The target is a PqqD family protein from Bacillales. Its binding site combines a helical surface with neighboring strands and includes both hydrophobic and acidic residues. The binder is a nanobody of 126 residues. Every structure and binding outcome described here is computed rather than measured.

Target sequence: MKINPYVRTVDEDGEKVLFDTKRGLFYGIDEIGADIWMGIESGLDMDAIFTLMQHKYAGVSRQQLYIDIETFIAELKRSKLIKKR

Starting nanobody: EVQLVESGGGLVQPGGSLRLSCAASGFDDIEFYPIHWVRRAPGKGEELVARIRAGYGVTYYADSVKGRFTISADISKNTAYLQMNSLRVEDTAVYYCARPARPSFTWPGGDPFAHWGQGTLVTVSS

In silico complex, binder last:
């Protein structure tokens, strides 16, 4: 997974805003989405992101956490914020 | 059908407290959906007050309410709460609970919340 080069990240009041400079679109992400986004920025794959998120969000079942991460990544791809490798 | 029903609004003096409730109905609505409290004051736009994603144990508060308001949830009752302490006249508003259509971690600019309650009026006045 790679962030598209036209996407900019801006920190705003403890949240992140993703700015698509090509399309002029903004996306807010919450704290959980920010953790996943930072993993992608760092070059982590799905399994590495899942492992880190399990440690931080231990109260979420493994199955639900995996579904939530996978769903969010699919949303990022549909919005053209990230691309397949 | 997804429904959100607010209650607990009323008239209170400055410095007082109120607890708002947002009762949700539908499968798994509150655990993995971000539940928001949004307020609309007369002559002002919408303000996001607080957000909770109960299944993750994650909360957010607007700066205007930090230290005074506490958002919480009881997953077994499918209900979110907003405990409002040290109320001020500027807290006077209609308070709504709302959630997005999907349990997403993102919201596009201009994409509205899909489900809103009818609102509950909070009036802070002497």
């Amino acid at each position: 997974m790679k962030i598209n080069p036209y996407v900019r990240t801006v920190d705003e009041d403890g949240e992140k805003v993703l700015f698509d400079t090509k399309r002029g679109l903004f996306y807010g992400i919450d704290e959980i989405g920010a953790d996943i986004w930072m993993g992608i920025e760092s070059g982590l794959d799905m399994d590495a992101i899942f492992t880190l998120m399990q440690h931080k969000y231990a109260g979420v079942s493994r199955q639900q956490l995996y579904i939530d991460i996978e769903t969010f990544i699919a949303e990022l791809k549909r919005s053209k914020l990230i691309k397949k490798r | 059908e997804v429904q959100l029903v607010e209650s607990g609004g009323g008239l209170v003096q400055p410095g007082g407290s109120l607890r708002l409730s947002c009762a949700a109905s539908g499968f798994d609505d509150i655990e993995f959906y971000p539940i928001h409290w949004v307020r609309r004051a007369p002559g002002k736009g919408e303000e996001l007050v607080a957000r909770i994603r109960a299944g993750y144990g994650v909360t957010y508060y607007a700066d205007s309410v930090k230290g005074r308001f506490t958002i919480s949830a009881d997953i077994s009752k499918n209900t979110a709460y907003l405990q409002m302490n040290s109320l001020r006249v500027e807290d006077t508003a209609v308070y709504y609970c709302a959630r997005p259509a999907r349990p997403s971690f993102t919201w596009p600019g201009g994409d509205p919340f899909a489900h809103w309650g009818q609102g509950t009026l909070v009036t802070v006045s002497s």

Numbering is sequential along each chain and follows no antibody scheme. All mutations are in the binder, and each design is made from the best sequence so far, called the parent sequence.

The first design changes Phe32 to Leu in CDR1, and Tyr56 to Arg and Thr59 to Val in CDR2. Phe32 rests on target Gln64, and Thr59 grazes target Glu31. Tyr56 lies against target Ile32, Tyr57, Val60 and Leu65 and hydrogen-bonds to Asp68. Predicted binding falls far behind that of the parent sequence, and no reliable pose emerges. Arginine may suit the hydrophobic patch poorly, but its effect is not isolated.

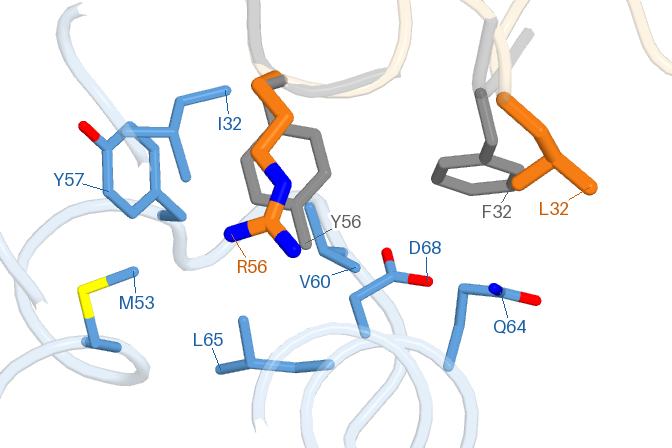
Tyr56 to Arg and Phe32 to Leu overlaid on the parent pose, with old side chains gray, new ones orange, and target residues including Ile32, Tyr57 and Gln64 blue. Only one of the repeated predictions is pictured each time, with dashes for its possible hydrogen bonds; the discussion ignores those that don't recur across predictions.

Val58, which contacts target Glu31 and Ile32 from CDR2, is next mutated to Lys. Once lysine is introduced, the modelled interaction weakens. The pose is uncertain, but any attraction to Glu31 apparently fails to replace a compact nonpolar contact.

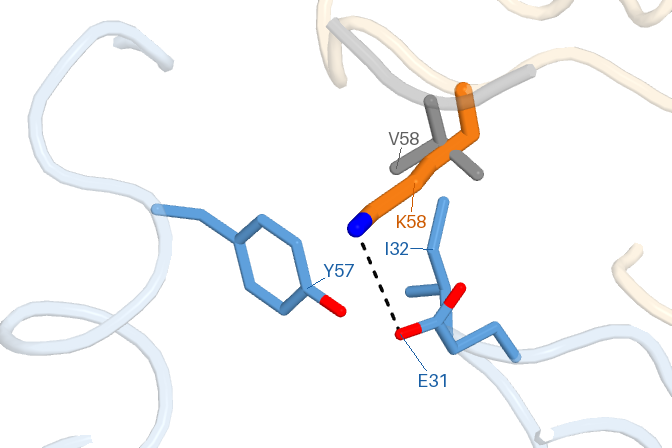
Val58 to Lys beside target Glu31, Ile32 and Tyr57.

Another design combines Tyr56 to Phe with Ser104 to Asp and Phe105 to Tyr in CDR3. Tyr56 hydrogen-bonds to target Asp68, and Ser104 to target Glu75. Phe105 shares a backbone hydrogen bond with target Asp30 and nestles among Ile32, Gly33, Ile36, Asp68 and Phe72. With the parent sequence as the baseline, these mutations sharply lower predicted affinity, leaving no dependable pose. A lost hydrogen bond, repulsion from Glu75 and a buried hydroxyl are all possible causes.

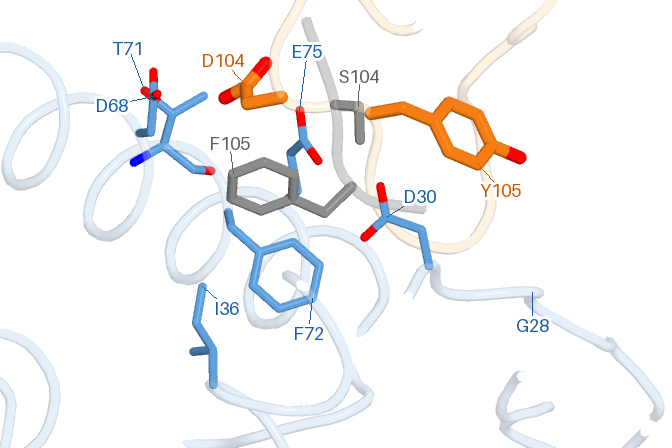
Phe105 to Tyr and Ser104 to Asp overlaid on the parent pose, with target Asp30, Phe72 and Glu75.

Val58 to Ser places a small polar group where valine meets target Glu31 and Ile32. Computed binding trails that of the parent sequence. The binder cannot be placed with confidence, so lost nonpolar contact is only a plausible explanation.

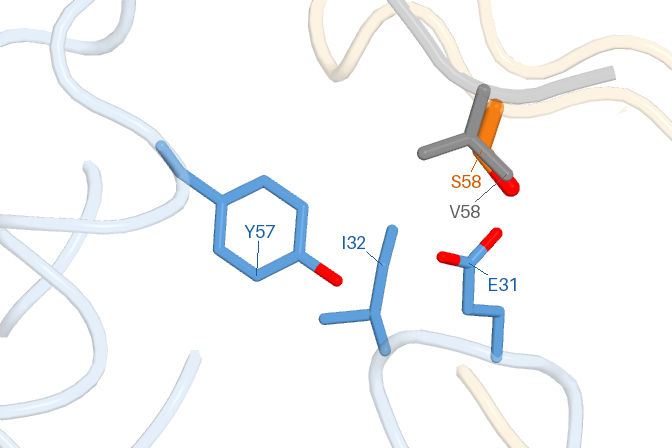
Val58 to Ser near target Glu31, Ile32 and Tyr57.

In CDR3, Trp107 to Ser, Pro108 to Leu and Asp111 to Asn are made together. Trp107 lies along target Gly28, Ile29 and Asp30, with a backbone hydrogen bond to Gly28. Pro108 touches target Tyr27, while Asp111 has no steady partner. With these mutations in place, the predicted interaction is essentially unaltered. Ser107 keeps the backbone bond, and Leu108 reaches target Glu75 as well as Tyr27, perhaps offsetting the lost tryptophan packing. The mutations are not retained.

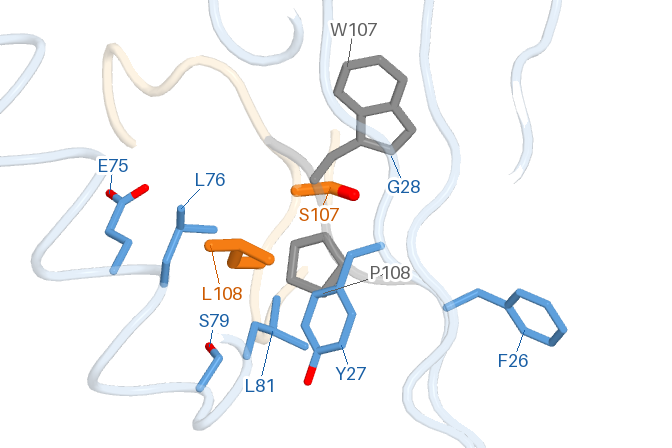
Trp107 to Ser and Pro108 to Leu, with target Tyr27, Gly28 and Glu75.

Thr106 to Val alters a CDR3 residue that hydrogen-bonds to the backbone of target Gly28 and touches Phe72. Relative to the parent sequence, the mutation raises predicted affinity. Val106 contacts target Tyr27, Ile29, Phe72 and Glu75, suggesting that a methyl group suits these largely nonpolar surroundings better than a hydroxyl. This design becomes the parent sequence.

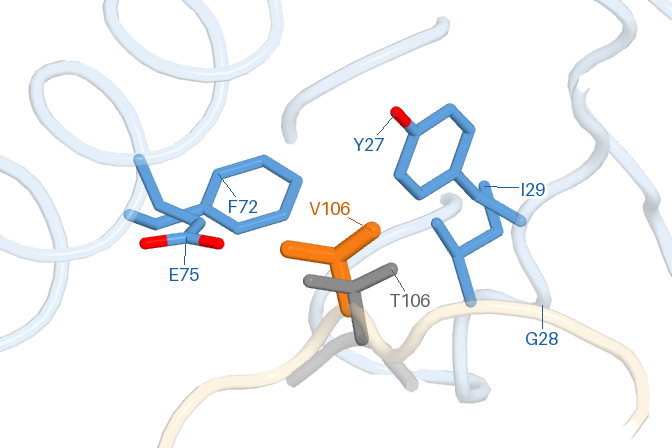
Thr106 to Val among target Tyr27, Gly28, Ile29, Phe72 and Glu75.

The next design carries Phe32 to Gly, Val106 to Thr and Asp111 to Asn. Phe32 now touches target Val60 and Gln64, Val106 has the contacts just described, and Asp111 still lacks a partner. Predicted binding lags far behind that of the parent sequence, without a reliable pose. Reverting position 106 probably contributes, and removing the Phe32 ring may add to the loss.

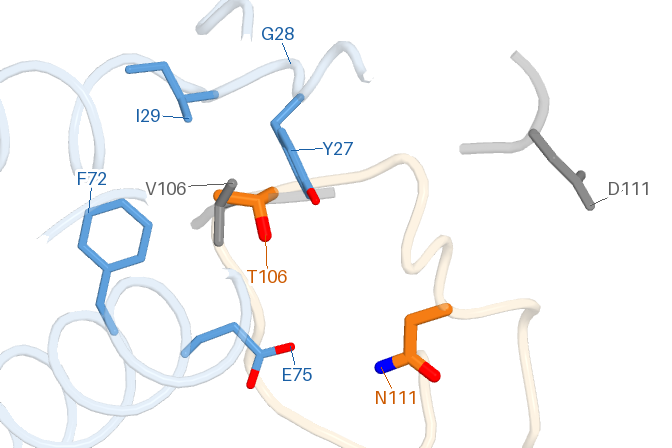
Val106 to Thr and Asp111 to Asn, with target Tyr27, Ile29 and Phe72.

Val58 to Ser is repeated in the Val106 background, where Val58 still meets target Glu31 and Ile32. Once serine is introduced, the modelled interaction stays about the same. Ser58 loses Ile32 but touches and hydrogen-bonds to Glu31, which may compensate here. The parent sequence keeps valine.

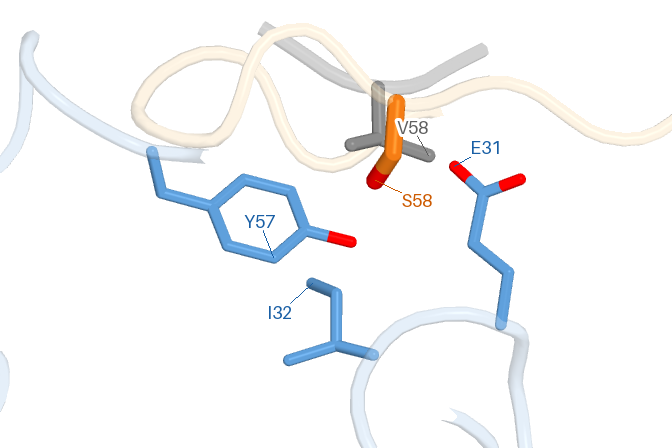
Val58 to Ser alongside target Glu31, Ile32 and Tyr57.

Trp107 to Ser is then made alone, removing the ring from the residue that lines target Gly28 through Asp30. Against the parent sequence, it lowers expected affinity. The pose shifts: Ser107 only brushes target Tyr27, and binder positions 107 and 105 lose their backbone bonds, although binder Arg51 and Arg53 gain salt bridges to target Glu15 and Asp68, respectively. Tryptophan probably helps seat the loop, a role that seems dispensable in the earlier design containing Thr106, Leu108 and Asn111.

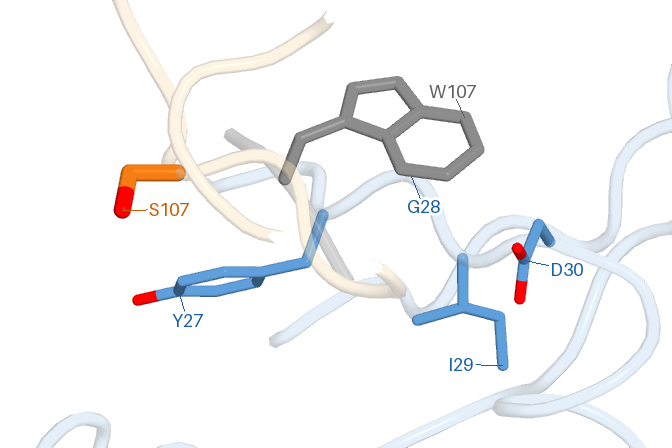
Trp107 to Ser with target Tyr27, Gly28, Ile29 and Asp30.

A further CDR3 design combines Arg102 to Ser, Pro108 to Leu and Gly109 to Leu. Arg102 forms a salt bridge with target Glu75 but also sits near the like charge of target Arg78. Pro108 touches target Tyr27, and Gly109 shares a backbone hydrogen bond with target Phe26. Predicted binding surpasses that of the parent sequence. Ser102 makes no steady contact, Leu108 covers target Leu25 and Tyr27, and Leu109 keeps the backbone bond while resting against target Val17, Phe26, Tyr27 and Gly28. Elsewhere, binder Arg51 gains a salt bridge to target Glu15, and Val106 loses target Ile29. Broader hydrophobic coverage of the strands is a likely benefit, though no single mutation can be credited. All three are carried forward.

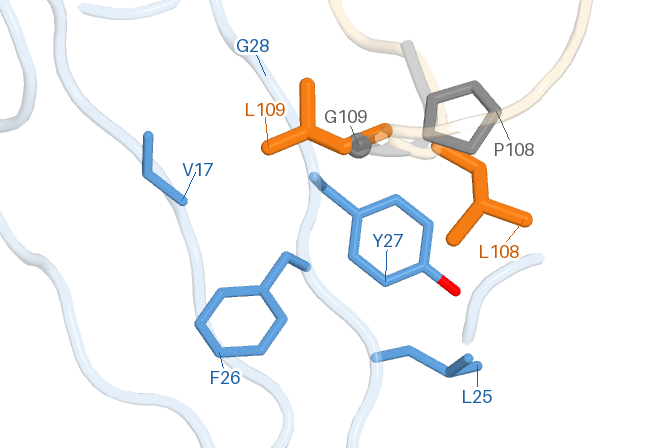
Gly109 to Leu and Pro108 to Leu, with target Val17, Leu25, Phe26 and Tyr27.

Leu109 to Met varies the side chain lying on target Val17 and Phe26 through Gly28. With methionine in place, the computed interaction persists essentially unchanged. The contacts and backbone bond are preserved, suggesting that either flexible nonpolar residue fits. Leucine stays in the parent sequence.

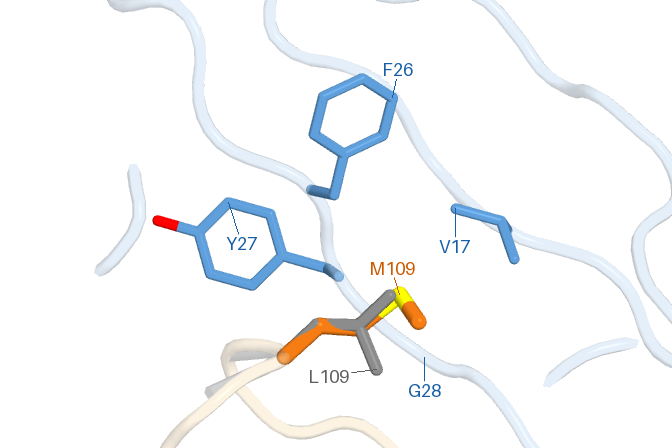
Leu109 to Met against target Val17, Phe26, Tyr27 and Gly28.

Ser104, now only in glancing contact with target Phe72 and Glu75, is mutated to Ile. Compared with the parent sequence, this greatly lowers predicted affinity. Ile104 presses on target Thr71, Phe72 and Glu75, and the pose shifts. Binder Phe105 loses its backbone bond to target Asp30 and moves against Tyr27, Ile29 and Leu76. The added bulk appears to push the loop out of position.

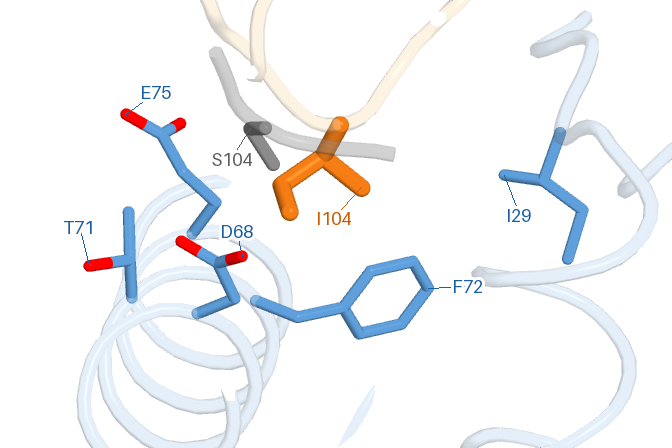
Ser104 to Ile near target Thr71, Phe72 and Glu75.

Phe32 to Leu, Tyr56 to Val and Leu109 to Tyr together alter all three CDRs. Phe32 contacts target Val60 and Gln64, Tyr56 the patch around target Ile32 and Leu65, and Leu109 the strands at target Val17 and Phe26. Modelled binding falls far short of that of the parent sequence. No trustworthy pose is available to explain this, although losing both aromatic rings from the helical surface could be costly.

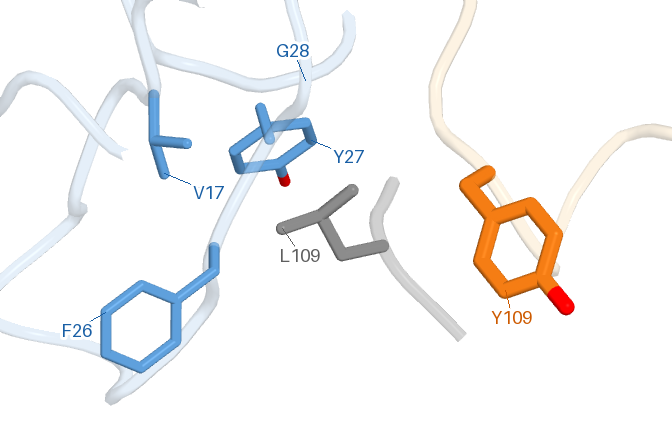
Leu109 to Tyr overlaid on the parent pose, with target Val17, Phe26 and Tyr27.

Val58 to Ser is now made in the parent sequence bearing Leu108 and Leu109, again replacing a contact with target Glu31 and Ile32. Once it is introduced, the predicted interaction weakens. Ser58 hydrogen-bonds to Glu31 but no longer packs against either residue, while binder Val106 regains target Ile29. Across these backgrounds, serine seems at best to match the nonpolar contact of valine.

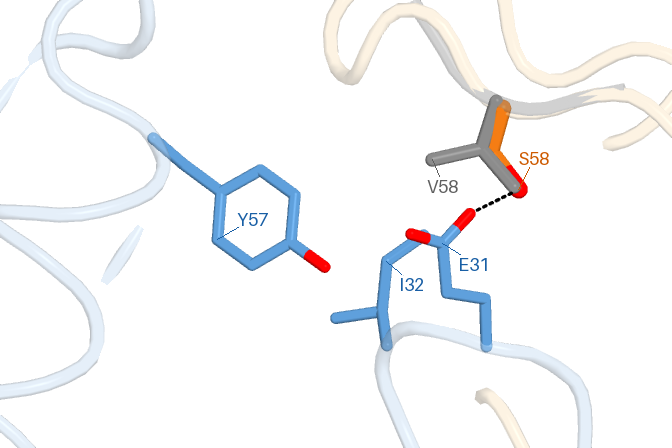
Val58 to Ser with target Glu31, Ile32 and Tyr57.

Another design joins Tyr56 to Thr, Phe105 to Met and Leu109 to Tyr. Tyr56 and Phe105 both contact target Ile32 and Asp68, among other helical residues, while Leu109 lies on the strands. Against the parent sequence, the combination steeply reduces expected affinity, and the pose is unresolved. Lost aromatic packing and a poorly fitting Tyr109 are both possible, and their effects cannot be separated.

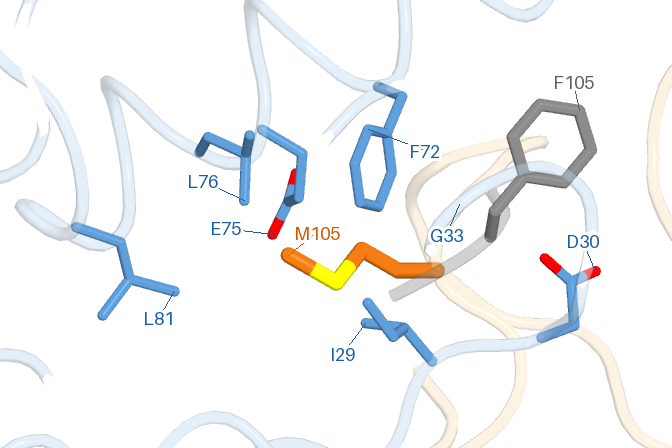
Phe105 to Met among target Ile29, Asp30, Gly33 and Phe72.

Ser104 to Phe, Trp107 to Ser and Leu109 to Phe are also combined. Ser104 skims target Phe72 and Glu75, while Trp107 and Leu109 lie along the strand and bond to the backbone of target Gly28 and Phe26, respectively. Predicted binding trails that of the parent sequence by a wide margin. Phe104 contacts target Thr71 and Phe72, but Ser107 and Phe109 have no steady partners. Binder Val106 also loses target Tyr27 and Phe72, and Leu108 loses target Leu25. Crowding at position 104 and loss of the tryptophan may jointly lift the loop from the strand.

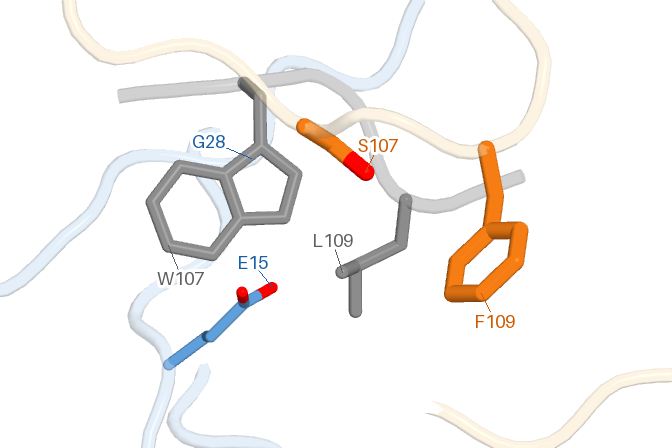
Trp107 to Ser and Leu109 to Phe, with the parent binder overlaid on the new pose near target Glu15 and Gly28.

The best design overall carries Arg102 to Ser, Thr106 to Val, Pro108 to Leu and Gly109 to Leu. It is predicted to bind far better than the starting nanobody, and its interface is modelled with confidence.

Final nanobody: EVQLVESGGGLVQPGGSLRLSCAASGFDDIEFYPIHWVRRAPGKGEELVARIRAGYGVTYYADSVKGRFTISADISKNTAYLQMNSLRVEDTAVYYCARPASPSFVWLLGDPFAHWGQGTLVTVSS

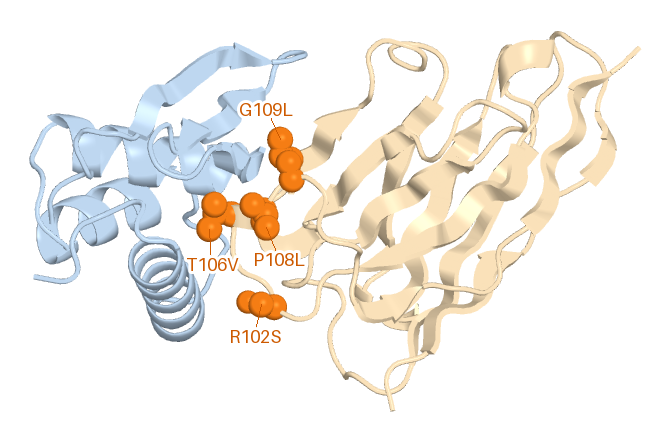
The whole final complex, with the target pale blue, the binder pale orange and side chains that differ from the start as orange spheres.

For this target, the predictions favor a CDR3 whose backbone at positions 105, 107 and 109 pairs with target Asp30, Gly28 and Phe26. The preferred side chains along this stretch are hydrophobic: Phe105 against the helices, a compact Val106, a broad Trp107, Leu108, and Leu or Met at 109. Outside CDR3, the favored binder keeps aromatic Phe32 and Tyr56 on the helical surface, with a small nonpolar Val58 beside target Ile32. Support for Phe32, Tyr56, Phe105 and Leu108 comes only from contacts and combined mutations. Binder Arg51 and Arg53 complement target Glu15 and Asp30, and binder Tyr60 rests on Glu15, although none of these is varied. The predictions argue against bulk at position 104, lysine or serine at 58, and combinations that strip aromatic rings from the interface or disturb the backbone pairing.